# An antibody Fv against a thioredoxin-dependent peroxiredoxin

An arginine on a target helix lay at the centre of the site, contacted by loops from both antibody chains. The target was a thioredoxin-dependent peroxiredoxin from Gammaproteobacteria. Nothing was measured experimentally: all structures and binding effects were predicted by computation.

Target sequence: MQSKPAPIFTLPATNSSTPTVSLTDFLGKYVILYFYPKDNTPGCIQEGLDFNEYLAEFNKLNTVVLGVSRDTIAAHEKFCIKQGYSFPLLSDHEDIVCRQYGVIKEKSIFGKTALGIIRSTFLINSKGEIVYSWEKVKVTGHVQKVLAQLKMLLA

Starting Fv: VH: QVQLEQSGAEVKKPGSSVKVSCKASGPTSNILGISWVRQAPGQGLEWMGRIDANFGIINYAQKFQGRVTFTADKSTATSYMELRSLKSEDTAVYYCARGQRGRTYLLMDVWGLGTTVTVSS VL: DIVMTQSPLSLPVIPGEPASISCRSSQSLLNLDGDNFLDWYLQKPGQSPQLLIYLASKRFSGVPDRFSGSGSGTDFTLTISRVEAEDVGVYYCLQSLSQSSFTFGGGTKLEIK

Numbering is sequential along each chain rather than by an antibody scheme. Initially, CDR-L3 ran along target Glu94 to Gln100, and the central arginine, Arg99, hydrogen-bonded to the backbones of light-chain Ser96 and Leu97 and heavy-chain Thr104. Light-chain Leu32 occupied a hydrophobic patch, while CDR-H2 and CDR-H3 met the target strands around Glu106 and Thr113. Each candidate was made from, and compared with, the best design so far, called the template.

## The light-chain loops and CDR-H3

Light-chain Q99L+S100K was predicted to be beneficial. In CDR-L3, Leu99 kept the glutamine's backbone hydrogen bond to target Asp95 and its packing against Arg99, and also reached target Leu115. Light-chain Ser100 had bonded to the backbone of target Glu94; the lysine bonded to that of His93 and lay against both residues. Added hydrophobic contact and a positive charge beside an acidic loop may each have helped. This candidate became the template.

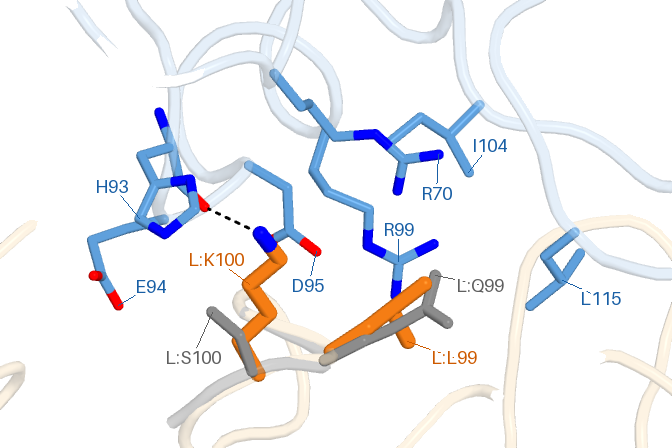
Light-chain Q99L+S100K, with old side chains in gray, new ones in orange, and target residues including His93, Glu94 and Leu115 in blue. Throughout, dashed lines are the polar contacts of just the one model drawn; a bond that most other predictions lack is treated as absent in the text.

Light-chain L32M+S96T+L99R was predicted to be severely damaging. No reliable binding arrangement emerged, so only the old contacts offered clues. Light-chain Leu32 had nestled among target Pro7, Tyr101, Phe122 and Ile130, where flexible methionine might fit less well. The threonine added a branch where the backbone bonded to target Arg99, and the new arginine could have repelled that same residue.

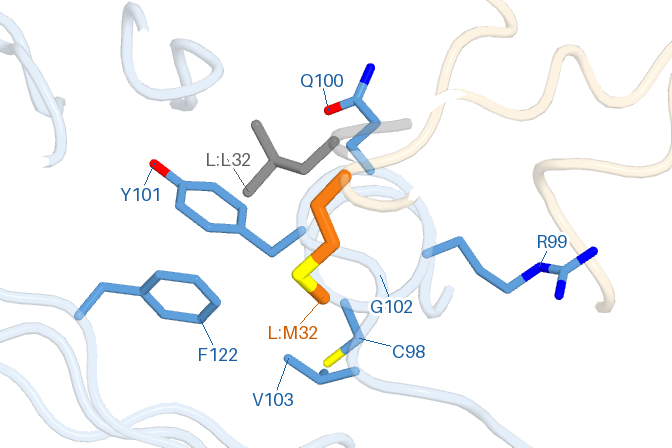
Light-chain L32M, laid onto the template's pose, near target Gln100, Tyr101 and Phe122.

Heavy-chain R103E+Y105F was predicted to be neutral and was not carried forward. In CDR-H3, Glu103 removed a positive charge near target Lys105 and kept the main-chain hydrogen bond with Glu106, which needs no particular side chain. Heavy-chain Phe105, like the tyrosine, only grazed target Arg99 and Leu115.

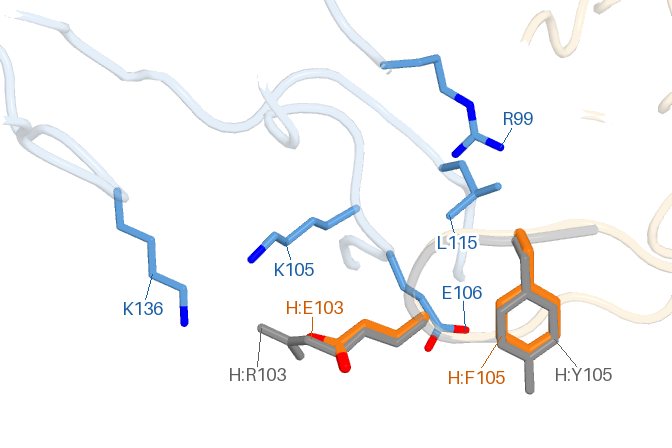
Heavy-chain R103E+Y105F with target Arg99, Lys105, Glu106 and Leu115.

Heavy-chain R103F with light-chain F37Y+K100L was expected to reduce affinity sharply. The Fv could not be placed with confidence. In the template, heavy-chain Arg103 had paired backbones with target Glu106, light-chain Phe37 had rested on target Arg99, and light-chain Lys100 had bonded to target His93. A leucine side chain cannot make that last bond, although any of the swaps could have contributed.

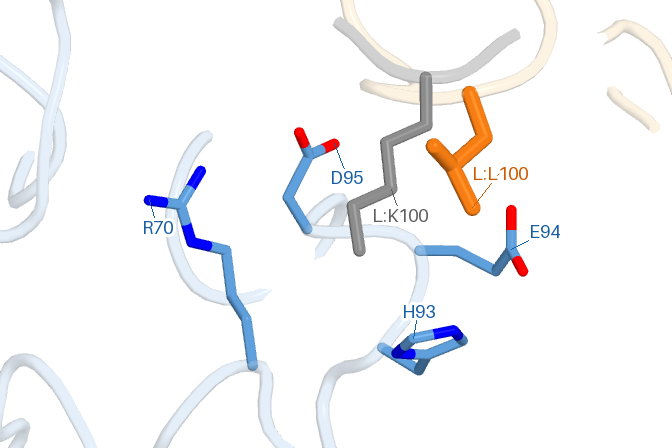
Light-chain K100L, superimposed on the template's pose, beside target His93, Glu94 and Asp95.

With heavy-chain Y105F+L107E, the modelled interface deteriorated greatly, leaving no dependable pose. Heavy-chain Tyr105 had been peripheral and Leu107 had made no persistent target contact, so direct contacts did not explain the result. Because Y105F had been tolerated alongside R103E, one possibility was that a charge at position 107 disturbed CDR-H3 itself.

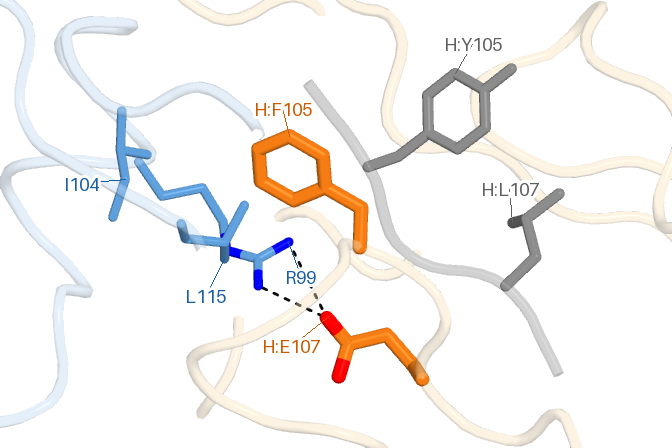
Heavy-chain Y105F+L107E with target Arg99, Ile104 and Leu115.

## The heavy chain at the target strands

Heavy-chain F55L with light-chain Q27W was predicted to be tolerated without gain, leaving the template unchanged. In CDR-H2, the smaller leucine still met target Lys112 and Ala114 but lost Ile109 and Thr113. The tryptophan packed against target Ile96, which the glutamine had only brushed. Heavy-chain Asn54 gained a backbone hydrogen bond to target Lys112, while heavy-chain Arg101 lost a bond to Thr113, so gains and losses may have cancelled.

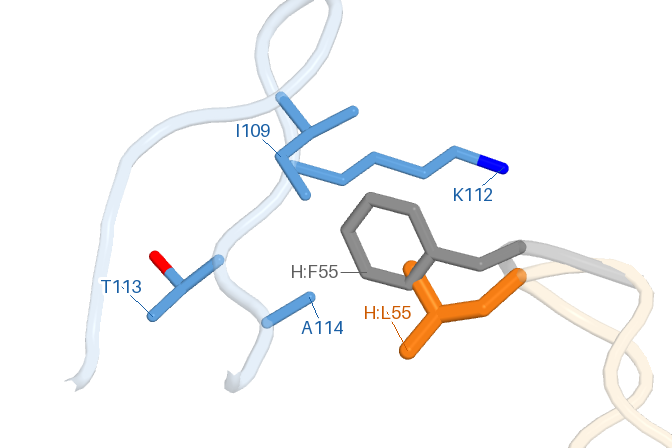
Heavy-chain F55L with target Ile109, Lys112, Thr113 and Ala114.

Heavy-chain F55L+R101E+R103E was expected to enhance affinity and became the template. Leu55 again rested on target Lys112 and Ala114, and Glu103 kept its backbone bond while removing the like-charge pairing with target Lys105. Heavy-chain Arg101, however, had formed a salt bridge with target Glu106, bonded to Thr113 and packed along Thr113 to Leu115. Its replacement lost all this and put an acid near Glu106, and light-chain Ser28 lost its bond to target Gln100.

These contacts did not readily explain the gain. A less positive CDR-H3 may have suited the lysine-bearing strands, but R101E was never tested alone.

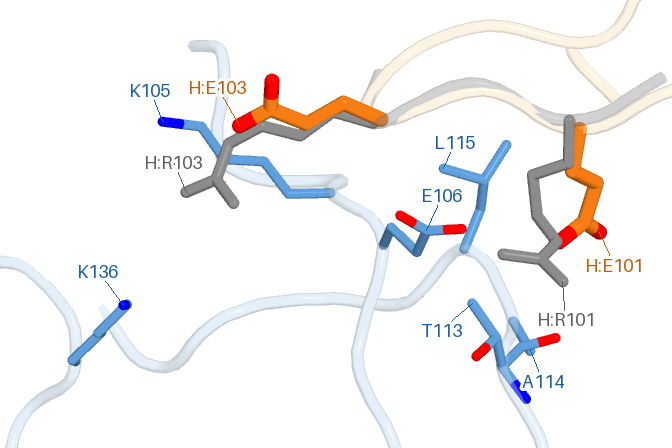
Heavy-chain R101E+R103E with target Lys105, Glu106, Thr113 and Leu115.

## The CDR-L1 salt bridge and the interface rim

Heavy-chain Y105F with light-chain L30Q+D33N was predicted to be strongly deleterious. No credible complex was obtained. Neutral asparagine could not preserve the salt bridge from light-chain Asp33 to target Lys105, a plausible cost. Heavy-chain Tyr105 and light-chain Leu30 had made only marginal target contacts, though they might have supported their own loops.

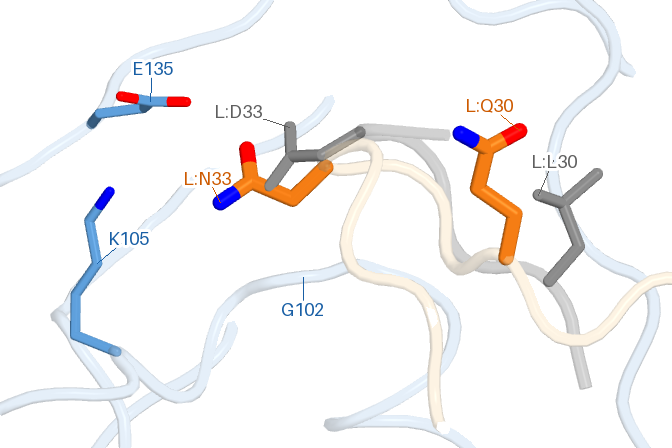
Light-chain L30Q+D33N with target Gly102, Lys105 and Glu135.

The candidate carrying heavy-chain G56D and light-chain D33N was expected to be a much weaker binder. Light-chain Asn33 only skimmed target Gly102 and Lys105, with the salt bridge gone, while heavy-chain position 56 had no steady contact before or after. Hydrogen bonds from CDR-H3 to target Glu106 and Arg99 also disappeared, as did that from light-chain Ser98 to target Glu94. The salt bridge may have helped seat the wider interface, although replacing a glycine could also have distorted CDR-H2.

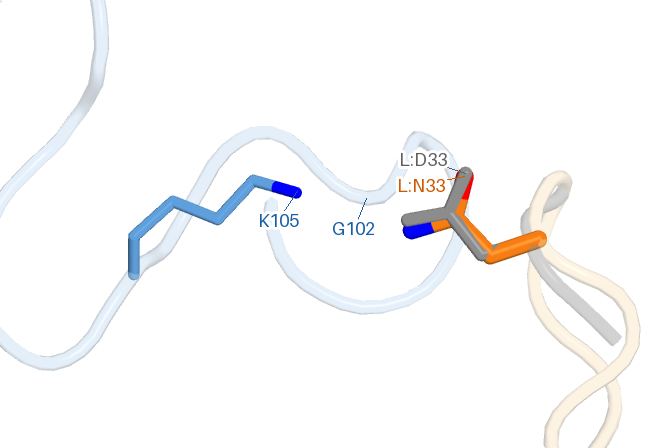
Light-chain D33N beside target Gly102 and Lys105.

Heavy-chain Y105N with light-chain S98R was predicted to be highly damaging, and the binding mode became uncertain. The small light-chain Ser98 had hydrogen-bonded to target Asp95 and the Glu94 backbone while touching Ile96. Arginine may have been too bulky there despite its complementary charge. Losing the heavy-chain aromatic ring could also have mattered.

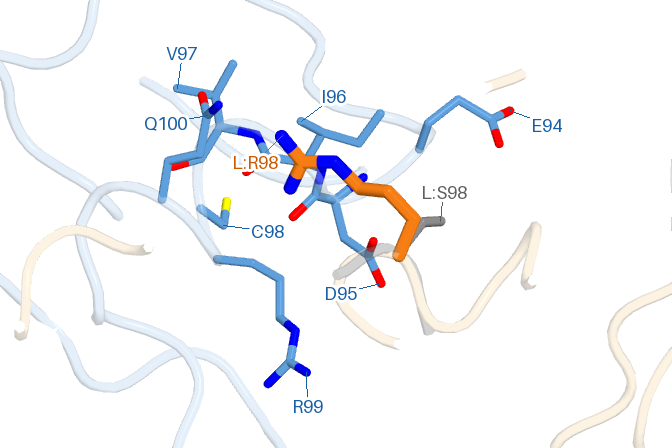
Light-chain S98R, overlaid on the template's pose, with target Glu94, Asp95 and Ile96.

For heavy-chain Y105F with light-chain L30Q, the modelled interface deteriorated markedly. The Fv shifted: heavy-chain Phe105 now lay against target Ala114, light-chain Gln30 lost the leucine's faint contact with target Gln100, and the salt bridge to target Lys105 broke although light-chain Asp33 remained. Given the earlier tolerance of Y105F, light-chain Leu30 may have helped hold CDR-L1 in place.

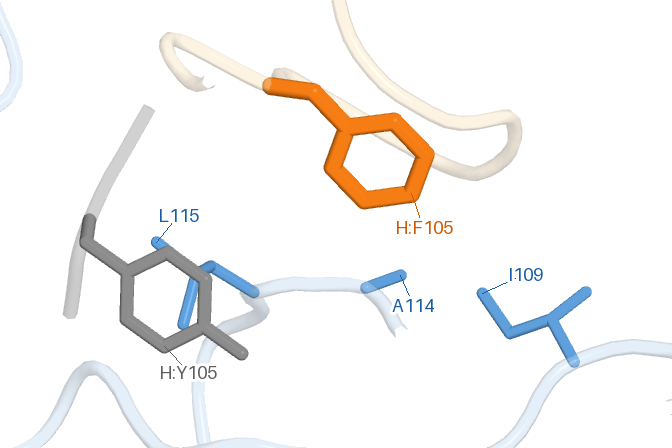
Heavy-chain Y105F, with the template laid onto the new pose, near target Ile109, Ala114 and Leu115.

## The loops surrounding target Arg99

Heavy-chain E101K with light-chain L99Q was expected to reduce affinity greatly. No trustworthy pose remained. Glutamine removed the leucine that had reached target Leu115, while lysine replaced an acid near target Glu106, which ought to have relieved repulsion. The starting Fv had engaged the target with glutamine and a positive residue at these positions, so the size of the loss was unexplained.

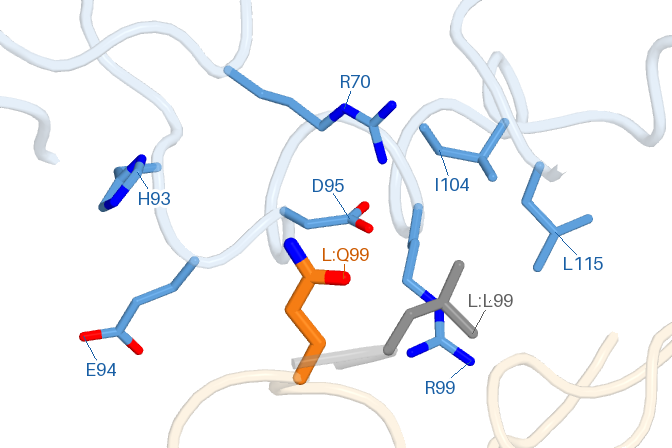
Light-chain L99Q with target Asp95, Arg99, Ile104 and Leu115.

Light-chain D33E+S96Y was predicted to be very deleterious, with no well-defined complex. Glutamate kept the charge that had paired with target Lys105, but its extra length may have spoiled the geometry. Alternatively, a tyrosine ring may have crowded the spot where the serine's backbone had bonded to target Arg99.

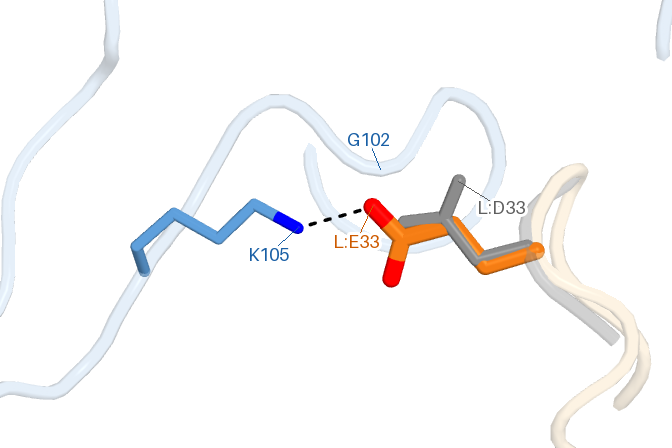
Light-chain D33E near target Gly102 and Lys105.

Heavy-chain N30D+Y105F with light-chain L30Q was expected to give a far weaker binder. Its placement was unresolved. Heavy-chain Asn30, in CDR-H1, had made no lasting target contact, and an acid there did not rescue the other swaps, which had already been predicted to be damaging together.

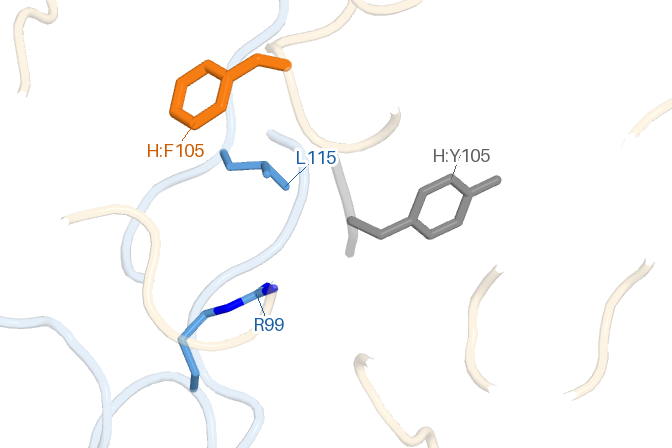
Heavy-chain Y105F, laid onto the template's pose, with target Arg99 and Leu115.

Heavy-chain Y105L with light-chain L97Y was predicted to be severely deleterious, and the Fv found no convincing position. Light-chain Leu97 had packed against target Gln100 while its backbone bonded to Arg99, and a larger ring might have displaced that backbone. The heavy-chain swap altered a glancing contact with the same arginine, and the effects could not be separated.

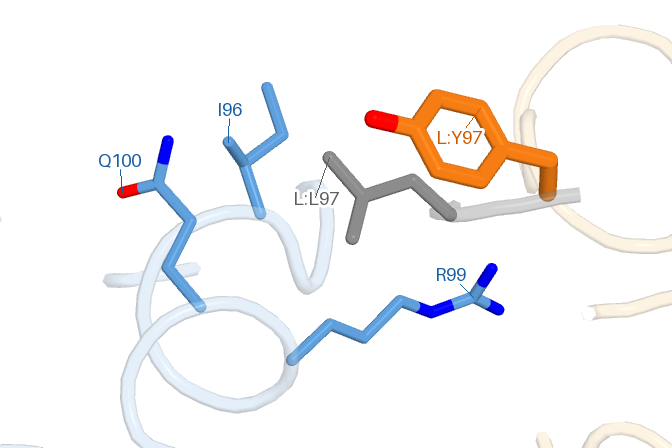
Light-chain L97Y with target Ile96, Arg99 and Gln100.

After heavy-chain G102L and light-chain L99V, the modelled interface deteriorated badly, and new contacts could not be assigned. Heavy-chain Gly102 had lightly touched target Glu106 and Leu115, and a side chain there might have crowded or stiffened CDR-H3. The shorter valine may also have fallen short of target Leu115, which light-chain Leu99 had reached.

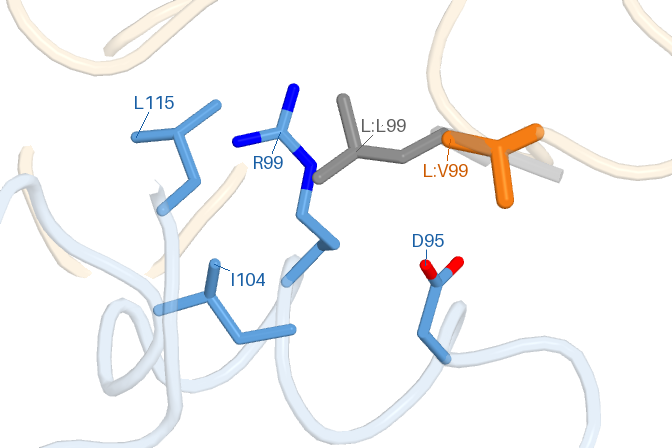
Light-chain L99V, superimposed on the template's pose, with target Asp95, Arg99 and Leu115.

Light-chain N31S+S96E was predicted to be neutral and was not retained. Ser31 packed against target Gln100 as the asparagine had, and Glu96 preserved the backbone bond to target Arg99, although light-chain Ser98 lost its bond to target Asp95. Light-chain position 96 could therefore accept a longer side chain, perhaps because a flexible acid suited the neighbouring arginine.

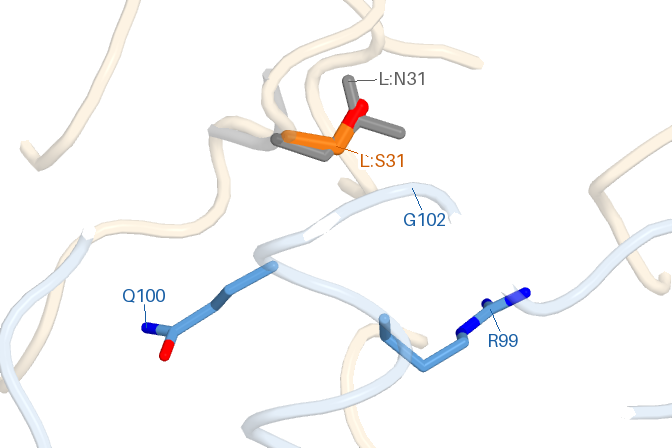
Light-chain N31S with target Arg99, Gln100 and Gly102.

## The whole interface

The best design combined heavy-chain F55L+R101E+R103E with light-chain Q99L+S100K. It was expected to be a much stronger binder than the starting Fv, with moderate confidence in the predicted interface.

Final Fv: VH: QVQLEQSGAEVKKPGSSVKVSCKASGPTSNILGISWVRQAPGQGLEWMGRIDANLGIINYAQKFQGRVTFTADKSTATSYMELRSLKSEDTAVYYCARGQEGETYLLMDVWGLGTTVTVSS VL: DIVMTQSPLSLPVIPGEPASISCRSSQSLLNLDGDNFLDWYLQKPGQSPQLLIYLASKRFSGVPDRFSGSGSGTDFTLTISRVEAEDVGVYYCLQSLSLKSFTFGGGTKLEIK

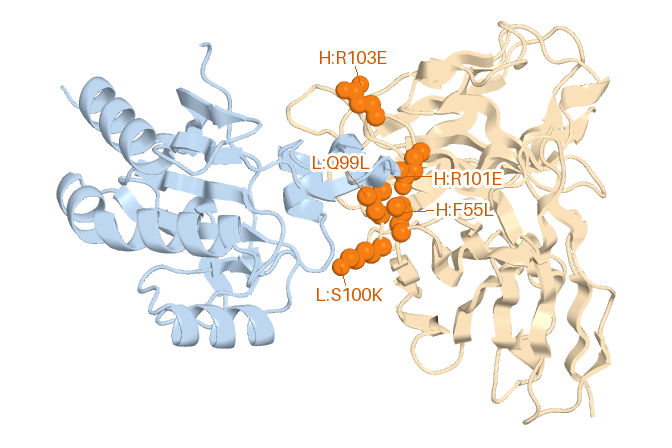
The final complex, with the target in pale blue, the Fv in pale orange and side chains that differ from the start as orange spheres.

The predictions favored a light chain fitted closely around target Arg99 and Gln100. In CDR-L1, this meant hydrophobic Leu32 in the patch around target Phe122, acidic Asp33 opposite target Lys105, and aromatic Phe37 against target Arg99. In CDR-L3, it meant backbone hydrogen bonds from positions 96 and 97, a small polar residue at 98, leucine at 99 to reach target Leu115, and lysine at 100 beside target His93.

In the heavy chain, the predictions favored Leu55, Glu101 and Glu103 as a set, with the backbone bonds from positions 103 and 104 intact. They disfavored combinations that altered light-chain Asp33 or Leu99, enlarged light-chain positions 97 or 98 or heavy-chain Gly102, or made light-chain Leu30 or heavy-chain Leu107 polar, even though these last leucines had little or no target contact. Every candidate carried several swaps, so these preferences apply more firmly to the combinations than to any single residue.